# A nanobody against a Nocardia recombinase domain

The most distinctive residue of this site is a tryptophan, set between an arginine and a serine in a loop near the target's C-terminus. The target is a resolvase/invertase-type recombinase catalytic domain-containing protein from Nocardia, and the binder is a nanobody. All structures here are predicted, and every effect on binding is computed from them rather than measured.

Target sequence: MTFLALGYLRTDVSRQQREWDEARIRSLARRLGYDLADTIACDADDPVQVQRLMETVHELDVEAVIVPTADHFDEHTVPAELIKVTDVITVAPEQTFARWSTGALPRHD

Starting nanobody: EVQLLESGGGLVQAGDSLRLSCAASGRTSRIFSTGWFRQAPGKEREFVAAIRFPGGLTYYADSVKGRFTISRDNAKNTVYLQMNSLKPEDTAIYYCAATLGGAGNYLDSDDGYNYWGQGTQVTVSS

Structure prediction before any mutation:
């Protein structure tokens, strides 16, 4: 059984903790039963960070994107446009934003 | 392909409990999520609860939160719906459904599920 996940982080948020963030993404993926295909790292200057992530989600047909914290997204908020195409999982706090047809984010853990 | 078989429906009184089972057979290792939907006479089928198999995460419609619990027994390839504090408005045919994943597999939409059981009737009298 193999469900693909994709890691995501911003280097300007991880900073010197990047290896730790990559390790905890990998660890959570393994514990939940995902196969981690890659971790995408973007910097603060990338104007299409979420768009690039969504393209890779589509290309690899991943079921989830795993991030260290919501701080890796603008406004410290998981983007609704991303959740429409894939589940999003934060490591700390551990939380999953599952795909929901109305675009409303279910409050589930 | 996956086959799903619901069981556990019946006639009960308001306030009672029932447990529905959804037994899966076939290529069950490919199942990403299992969900429960229900359809009352004259109404459209509606989402009740779902479980994402990775991590065992559970989700519920607002109308059943706190009363219903979805769970999974991996060894038996079975998903359960424990229904407590039943009300007459819970009367419906309950369907289990499974998805193998994919971009369009929304938890709360029947379009996101590839495989369906035949349904089991739950009737709650006042």
């Amino acid at each position: 059984m193999t469900f693909l996940a994709l890691g995501y982080l911003r280097t300007d948020v991880s900073r010197q903790q990047r290896e730790w963030d990559e390790a905890r993404i990998r660890s959570l993926a393994r514990r939940l039963g995902y196969d981690l295909a890659d971790t995408i790292a973007c910097d603060a200057d990338d104007p299409v960070q979420v768009q690039r992530l969504m393209e890779t989600v589509h290309e690899l047909d991943v079921e989830a994107v795993i991030v260290p914290t919501a701080d890796h997204f603008d406004e410290h908020t998981v983007p609704a446009e991303l959740i429409k195409v894939t589940d999003v999982i934060t490591v700390a706090p551990e939380q999953t934003f599952a795909r929901w047809s109305t675009g409303a984010l279910p409050r589930h853990d | 392909e996956v086959q799903l078989l619901e069981s556990g429906g019946g006639l009960v009184q308001a306030g009672d409990s029932l447990r529905l089972s959804c037994a899966a057979s076939g290529r069950t290792s490919r199942i990403f999520s299992t969900g429960w939907f229900r359809q009352a006479p004259g109404k459209e089928r509606e989402f009740v609860a779902a479980i994402r198999f990775p991590g065992g995460l559970t989700y519920y419609a607002d109308s059943v939160k706190g009363r219903f619990t979805i769970s999974r027994d991996n060894a038996k390839n079975t998903v359960y719906l424990q229904m407590n504090s039943l009300k007459p408005e819970d009367t419906a045919i309950y369907y289990c459904a499974a998805t193998l994943g994919g971009a369009g597999n929304y938890l709360d939409s029947d379009d996101g599920y590839n495989y369906w059981g035949q349904g089991t009737q739950v009737t709650v009298s006042s």

Numbering runs sequentially along each chain, with no antibody scheme. Edits are always in the binder, and each mutant is made from and compared with the parent sequence, the best design so far.

At the outset, the binder's Phe47 and CDR3 residues 106 to 108 gather around that tryptophan, the target's Trp100. CDR1 and CDR2 cover an aromatic patch formed by the target's Phe3 and Tyr34, with its Glu63 and Asp87 nearby.

## The aromatic patch and the tryptophan loop

With F32H in CDR1 and S109Y in CDR3, the binder is expected to bind far less tightly. The parent's Phe32 rests against the target's Phe3, Tyr34 and Glu63, while its Ser109 only grazes the target's Ser101. Histidine may be too polar for the patch, or tyrosine too large for the margin, but the mutant has no reliable pose to inspect.

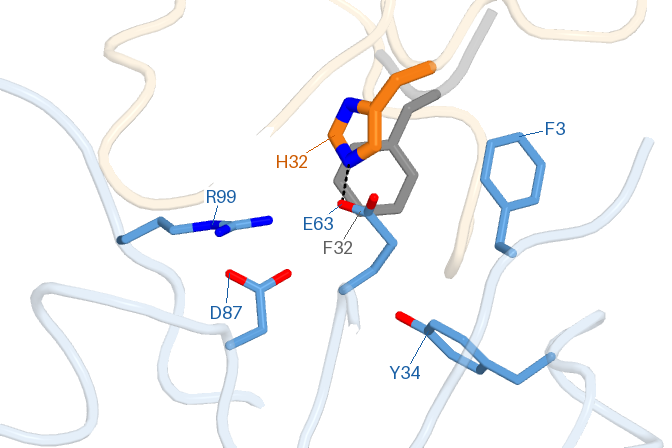
F32H beside the target's Phe3, Tyr34 and Glu63, with the old side chain in gray, the new one in orange and target residues in blue. These views use one predicted model apiece and draw its polar contacts as dashes; the text follows the consensus of the predictions, so the two can differ.

After G55W in CDR2 and G101F in CDR3, the modelled interface is plausibly much less stable. The binder's Gly55 makes a backbone hydrogen bond with the target's Leu32, and its Gly101 brushes the target's Glu63. The mutant cannot be placed with confidence; large rings may crowd these spots or disfavor loop shapes that glycine allows.

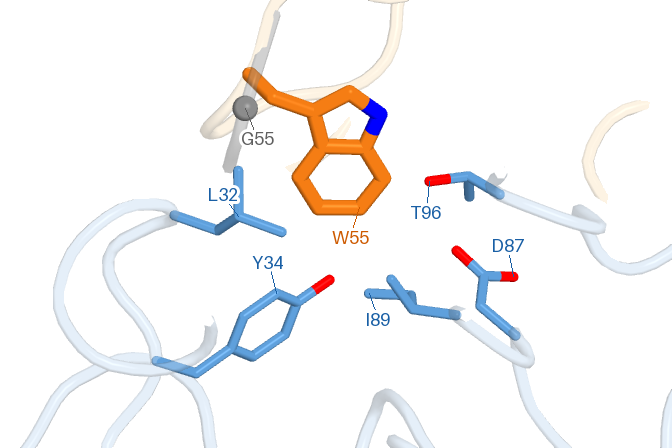
G55W with the target's Leu32, Tyr34 and Asp87.

The predicted change in binding for I31L, L57Y and L107S is a large decrease. In the parent, CDR1's Ile31 skims the target's Phe3 and CDR2's Leu57 lies on its Thr96. CDR3's Leu107 covers the target's Ala98 and Trp100 and pairs its backbone with the target's Arg99. Serine would remove much of that nonpolar cover, though the uncertain pose leaves all three edits suspect.

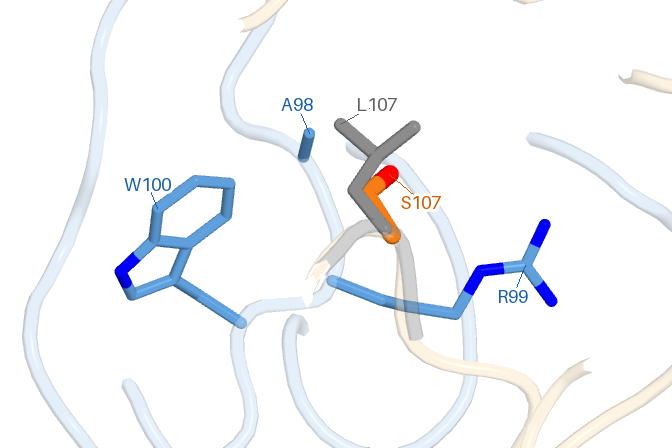
L107S next to the target's Ala98, Arg99 and Trp100.

Following T58Q in CDR2 and L100M and D108M in CDR3, predicted binding is sharply reduced, and no dependable complex emerges. The binder's Thr58 and Leu100 make only glancing contacts, but its Asp108 hydrogen-bonds to the target's Trp100 and to both the side chain and backbone of Ser101. Methionine cannot stand in for a carboxylate there, which seems the likeliest cost.

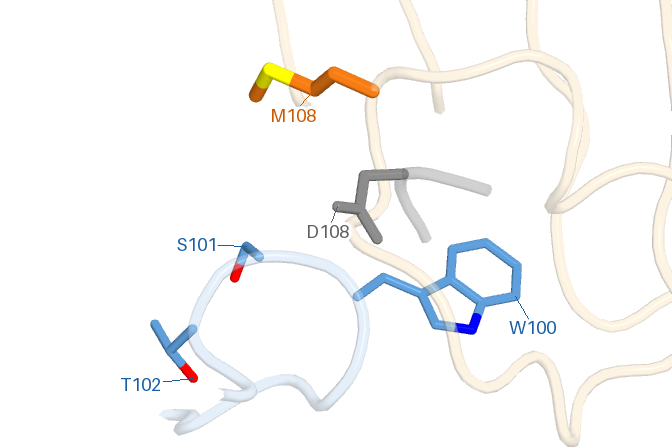
D108M by the target's Trp100 and Ser101.

## The acidic residues and the Thr96 strand

With R52S in CDR2 and A103S and N105G in CDR3, the binder is expected to bind less tightly. Its position 52 gives up a salt bridge with the target's Asp87 and gains nothing steady in return. Its position 105 loses a hydrogen bond to the target's Glu63, and Ser103, like the alanine, makes only light contact. Packing on the target's Tyr34 and Ala98 also thins, and new contacts from the binder's Phe53 and Lys65 apparently do not compensate.

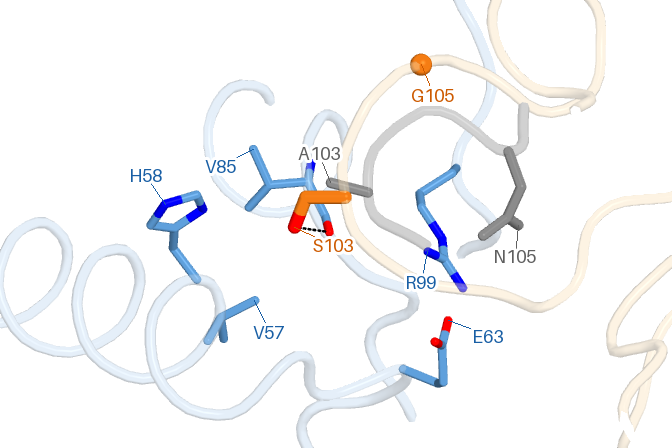
A103S and N105G near the target's His58, Glu63, Val85 and Arg99.

After L57P in CDR2 and G104N in CDR3, the modelled interface is plausibly more stable. The binder's Pro57 sits on the target's Thr96 as leucine did, and position 104 has no steady contact either way. The gains are nearby: the binder's Arg52 meets the target's Ala98, its Pro54 meets Leu32, and its Tyr59 hydrogen-bonds to the Thr96 backbone. Proline may settle CDR2, although the edits are not tested apart. Both enter the parent sequence.

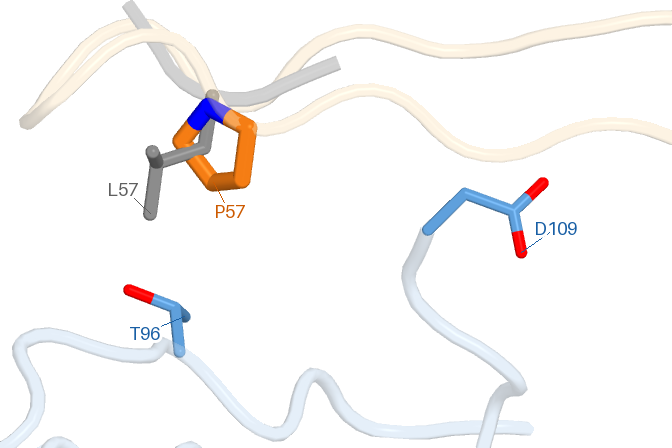
L57P with the target's Thr96 and Asp109.

## CDR1 and the surface around Glu63

The predicted change in binding for S29D and F32Y in CDR1, with Y59F in CDR2, is an increase. The binder's Tyr32 keeps the old ring packing and adds hydrogen bonds to the target's Tyr34, Asp87 and Glu63 backbone, so its hydroxyl appears to suit the patch's polar rim. Asp29 comes just within reach of the target's Phe3. Phe59 forfeits the hydrogen bond to the target's Thr96 but stays on Ala98. All three edits are carried forward.

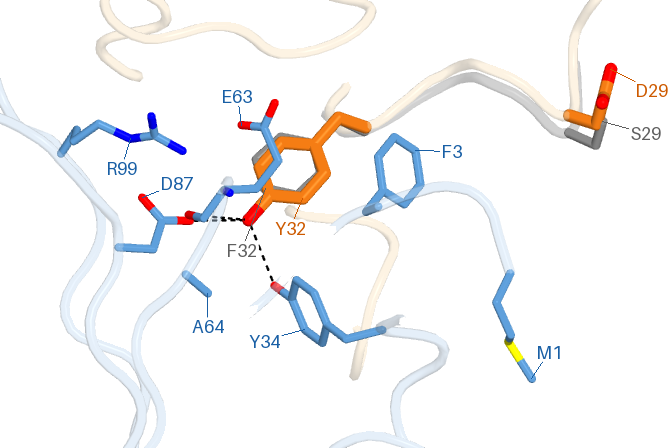
F32Y and S29D with the target's Met1, Phe3, Tyr34, Glu63 and Asp87.

Following the reversion D29S and the CDR3 edits G102R and Y106R, predicted binding is greatly reduced, with no trustworthy pose. The parent's Asp29 is peripheral, but its Gly102 hydrogen-bonds through the backbone to the target's Glu63 and Arg99. Its Tyr106 lies against the target's Lys84, Arg99, Trp100 and Ser101. Both new arginines would bring bulk and positive charge to an already basic spot.

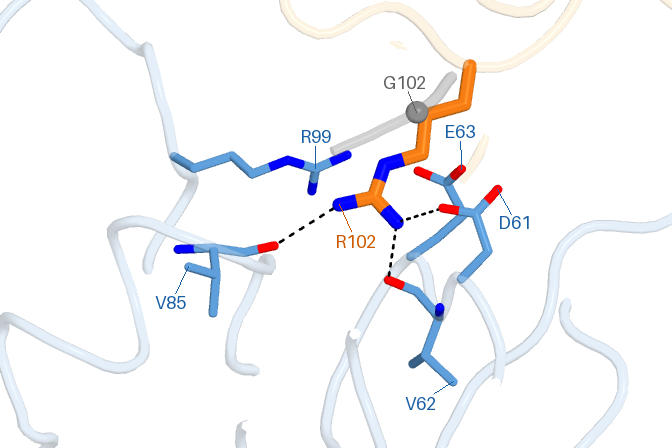
G102R among the target's Asp61, Glu63, Val85 and Arg99.

With R30S in CDR1 and N105G in CDR3, the binder is expected to bind about as tightly, so the parent sequence stays. Ser30 makes only light contact, as the arginine did. The binder's position 105 loses hydrogen bonds to the target's Glu63 and Arg99, and its Tyr32 loses the one to the Glu63 backbone. These bonds seem dispensable, which suggests that N105G alone does not account for the earlier drop with R52S and A103S.

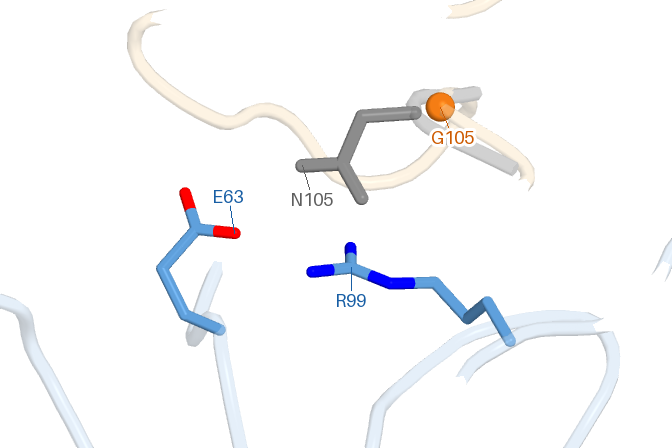
N105G beside the target's Glu63 and Arg99.

After I31M in CDR1 and G101H and L107Y in CDR3, the modelled interface is plausibly less stable. Met31 still just skims the target's Phe3, His101 gains a hydrogen bond to its Glu63, and Tyr107 keeps the leucine's contacts. However, the binder's Phe47 leaves the target's Trp100, and its Tyr32 and Asn105 each lose a hydrogen bond. The larger side chains may gain locally while displacing their neighbors.

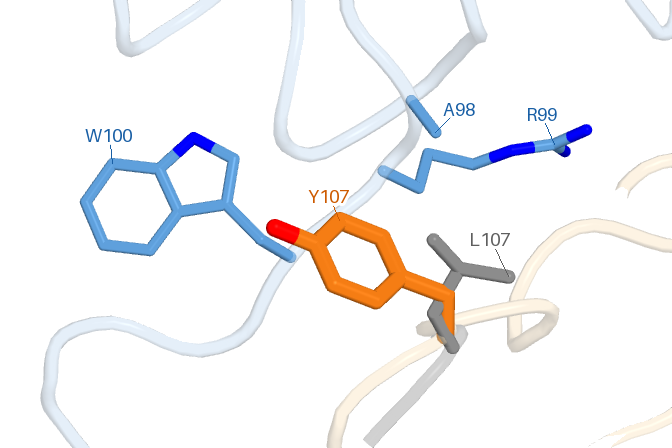
L107Y against the target's Ala98, Arg99 and Trp100.

## CDR3 along Lys84, Trp100 and Ser101

The predicted change in binding for Y32N, Y106S and D108F is a steep decrease, and the pose becomes uncertain. The edits strip the binder's rings from both the target's aromatic patch and its Lys84 to Trp100 surface, and remove the carboxylate that holds its Ser101. Any of these could be enough.

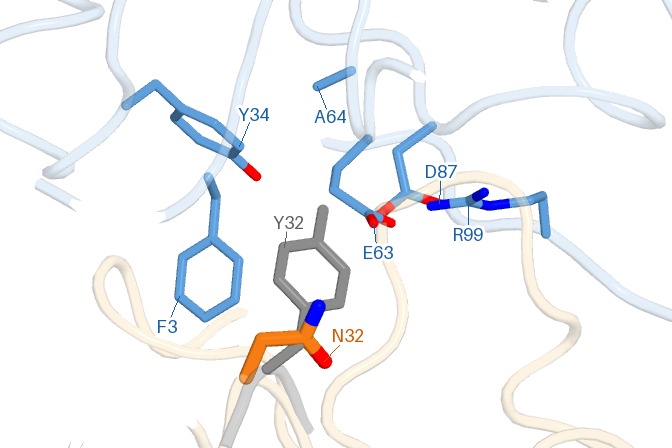
Y32N, laid onto the earlier design's pose, with the target's Phe3, Tyr34, Glu63 and Asp87.

Following N105D, Y106D and L107E, predicted binding falls heavily, again without a credible pose. Acids might seem to suit the target's Lys84 and Arg99, but the parent's Tyr106 and Leu107 supply broad packing that carboxylates replace poorly. The binder's Asp105 would also face the target's Glu63, a like charge.

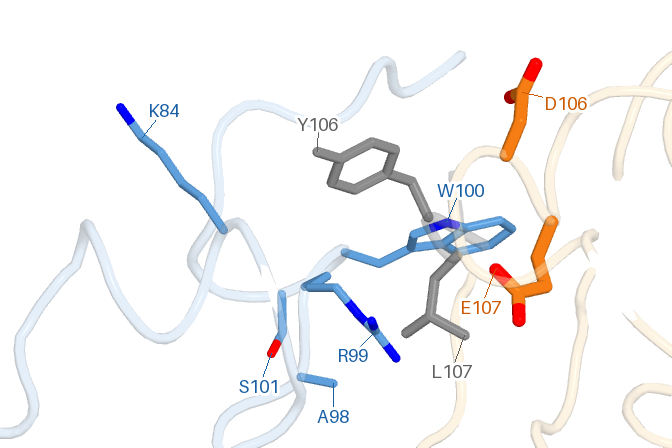
Y106D and L107E with the target's Lys84, Ala98, Arg99, Trp100 and Ser101.

With F59K, Y106H and D108M, the binder is expected to bind much less tightly. Lysine puts a charge where the parent's Phe59 rests on the target's Ala98 and His108, histidine shrinks the ring at 106, and methionine again removes the Asp108 carboxylate. The model is too uncertain to apportion the loss.

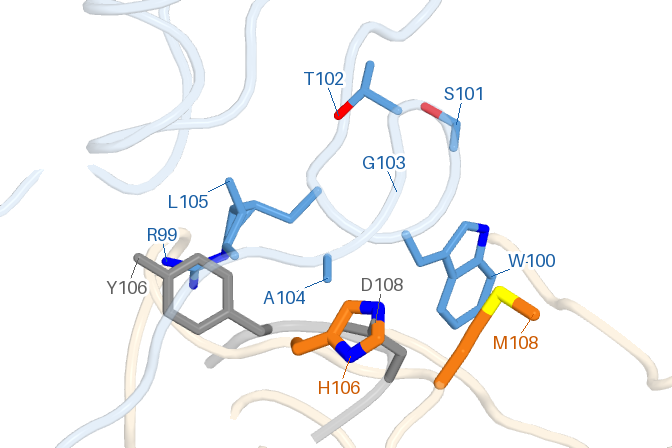
Y106H and D108M by the target's Arg99, Trp100 and Ser101.

After F59L, G102Y and Y106F, the modelled interface is plausibly far less stable, with no well-defined placement. Leu59 offers less surface to the target's Ala98, and Phe106 lacks the hydroxyl that presumably bonds to the target's Lys84 backbone. Tyrosine at 102, like arginine before it, may not fit where the binder's backbone approaches the target so closely.

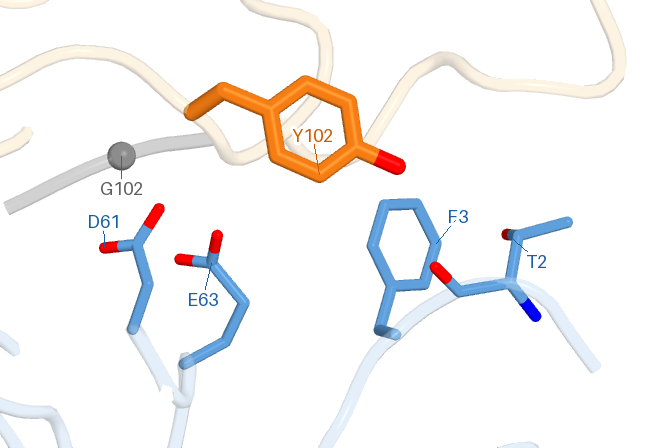
G102Y, laid onto the earlier design's pose, near the target's Phe3, Asp61 and Glu63.

## The charged center and the His58 edge

The predicted change in binding for F53R in CDR2 and T99R in CDR3 is a decrease. Neither parent residue has a steady contact. Arg53 now lies on the target's Phe3, and the binder's Arg99 forms a salt bridge with the target's Glu63, though close to the target's own Arg99. The binder's Gly102 loses its bond to that arginine, its Tyr32 the Glu63 backbone and its Leu107 the target's Ala98, which may outweigh the new bridge.

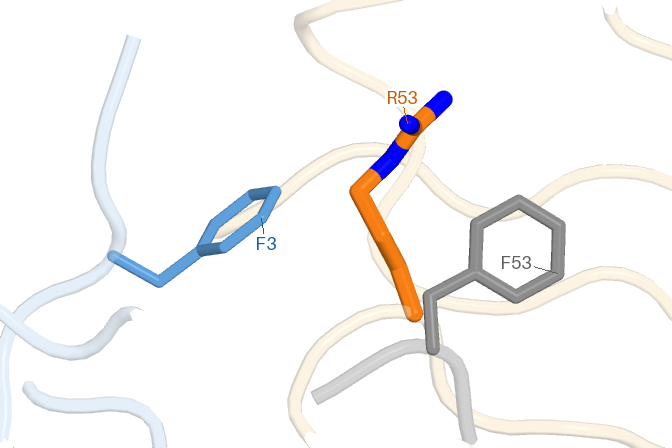
F53R beside the target's Phe3.

Following R52I, T99R and A103R, predicted binding is enhanced. Ile52 gives up the salt bridge with the target's Asp87 for light contacts, but also removes a positive charge near the target's Arg99. The binder's Arg103 reaches the target's His58 and forms a salt bridge with Asp61, where alanine hardly made contact. The binder's Phe59 gains the target's Trp100 and its Gly55 regains Leu32, while Asn105 loses its hydrogen bonds. The binder's Arg99 shows only a like-charge approach, so the benefit more likely comes from the other edits. All three join the parent sequence.

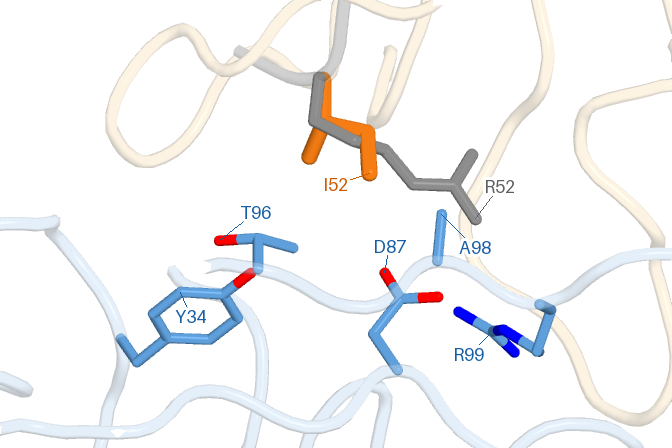
R52I among the target's Tyr34, Asp87, Thr96, Ala98 and Arg99.

With R99P, R103P and L107S, the binder is expected to bind far less tightly, and it has no convincing pose. The edits remove its reach to the target's His58 and Asp61 and, again, the leucine on Trp100. The prolines could also distort CDR3.

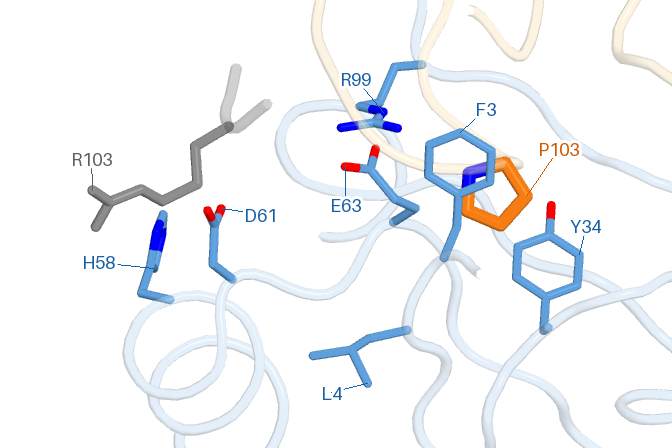
R103P, laid onto the earlier design's pose, with the target's His58, Asp61 and Glu63.

After F59M, R99K and Y106M, the modelled interface is plausibly much less stable. The binder's Met106 touches the same target residues as tyrosine, and its Lys99 gains a salt bridge with the target's Glu63. But Met59 no longer covers the target's Thr96 or Pro106, and the binder's Arg30, Gly55 and Leu107 lose Met1, Leu32 and Trp100 respectively. Flexible chains may brace the interface less well than rings, though the contacts only partly explain so large a drop.

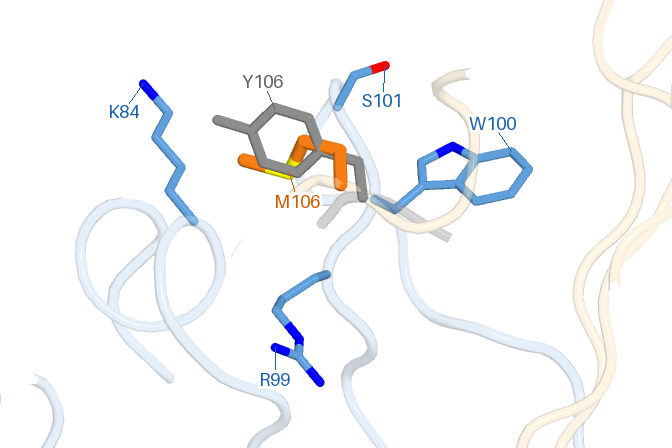
Y106M with the target's Lys84, Arg99, Trp100 and Ser101.

The predicted change in binding for I52A, R103S and L107I is a decrease. The binder's Ile107 preserves the leucine's contacts, but Ala52 has no steady contact and Ser103 loses the salt bridge with the target's Asp61 and the packing on His58. The shortened side chains are the likelier cause.

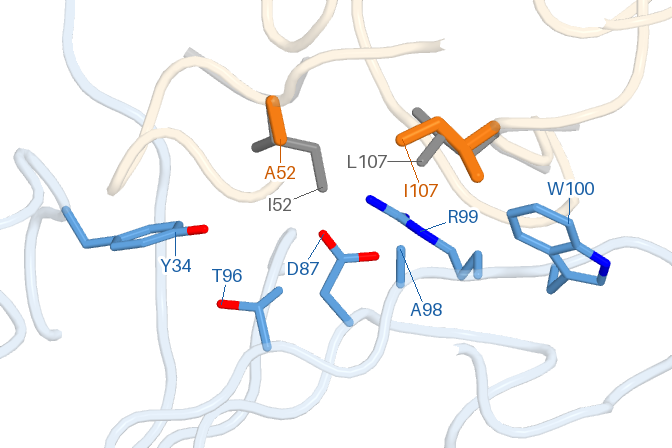
L107I and I52A near the target's Tyr34, Asp87, Ala98 and Trp100.

## What the target asks of a binder

The best design overall carries S29D, F32Y, R52I, L57P, Y59F, T99R, A103R and G104N. Its modelled interface is confident, and it is predicted to bind far better than the starting nanobody.

Final sequence: EVQLLESGGGLVQAGDSLRLSCAASGRTDRIYSTGWFRQAPGKEREFVAAIIFPGGPTFYADSVKGRFTISRDNAKNTVYLQMNSLKPEDTAIYYCAARLGGRNNYLDSDDGYNYWGQGTQVTVSS

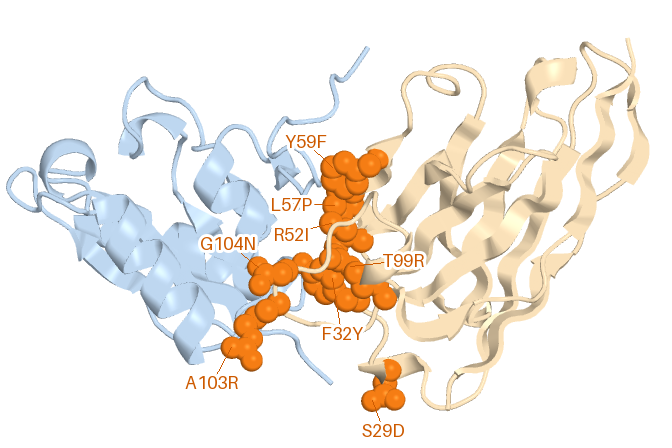
The whole final complex, with the target in pale blue, the binder in pale orange and side chains that differ from the start as orange spheres.

These edits all came in groups, so preferences at single positions are inferences. Around the target's Trp100, the predictions favor a binder with tyrosine at 106, leucine at 107 and aspartate at 108, flanked by Phe47 and a ring at 59. On the target's Phe3 and Tyr34 they favor tyrosine at 32, which both packs and hydrogen-bonds. They also favor a long basic residue at 103 for the target's His58 and Asp61, isoleucine over smaller residues at 52, and proline at 57 against the target's Thr96.

The predictions argue against bulk at the binder's Gly55 and Gly102, small or acidic replacements at 106 and 107, and loss of the carboxylate at 108. Extra contacts with the target's Glu63 bring no predicted gain in mutants that also loosen the packing along the tryptophan loop.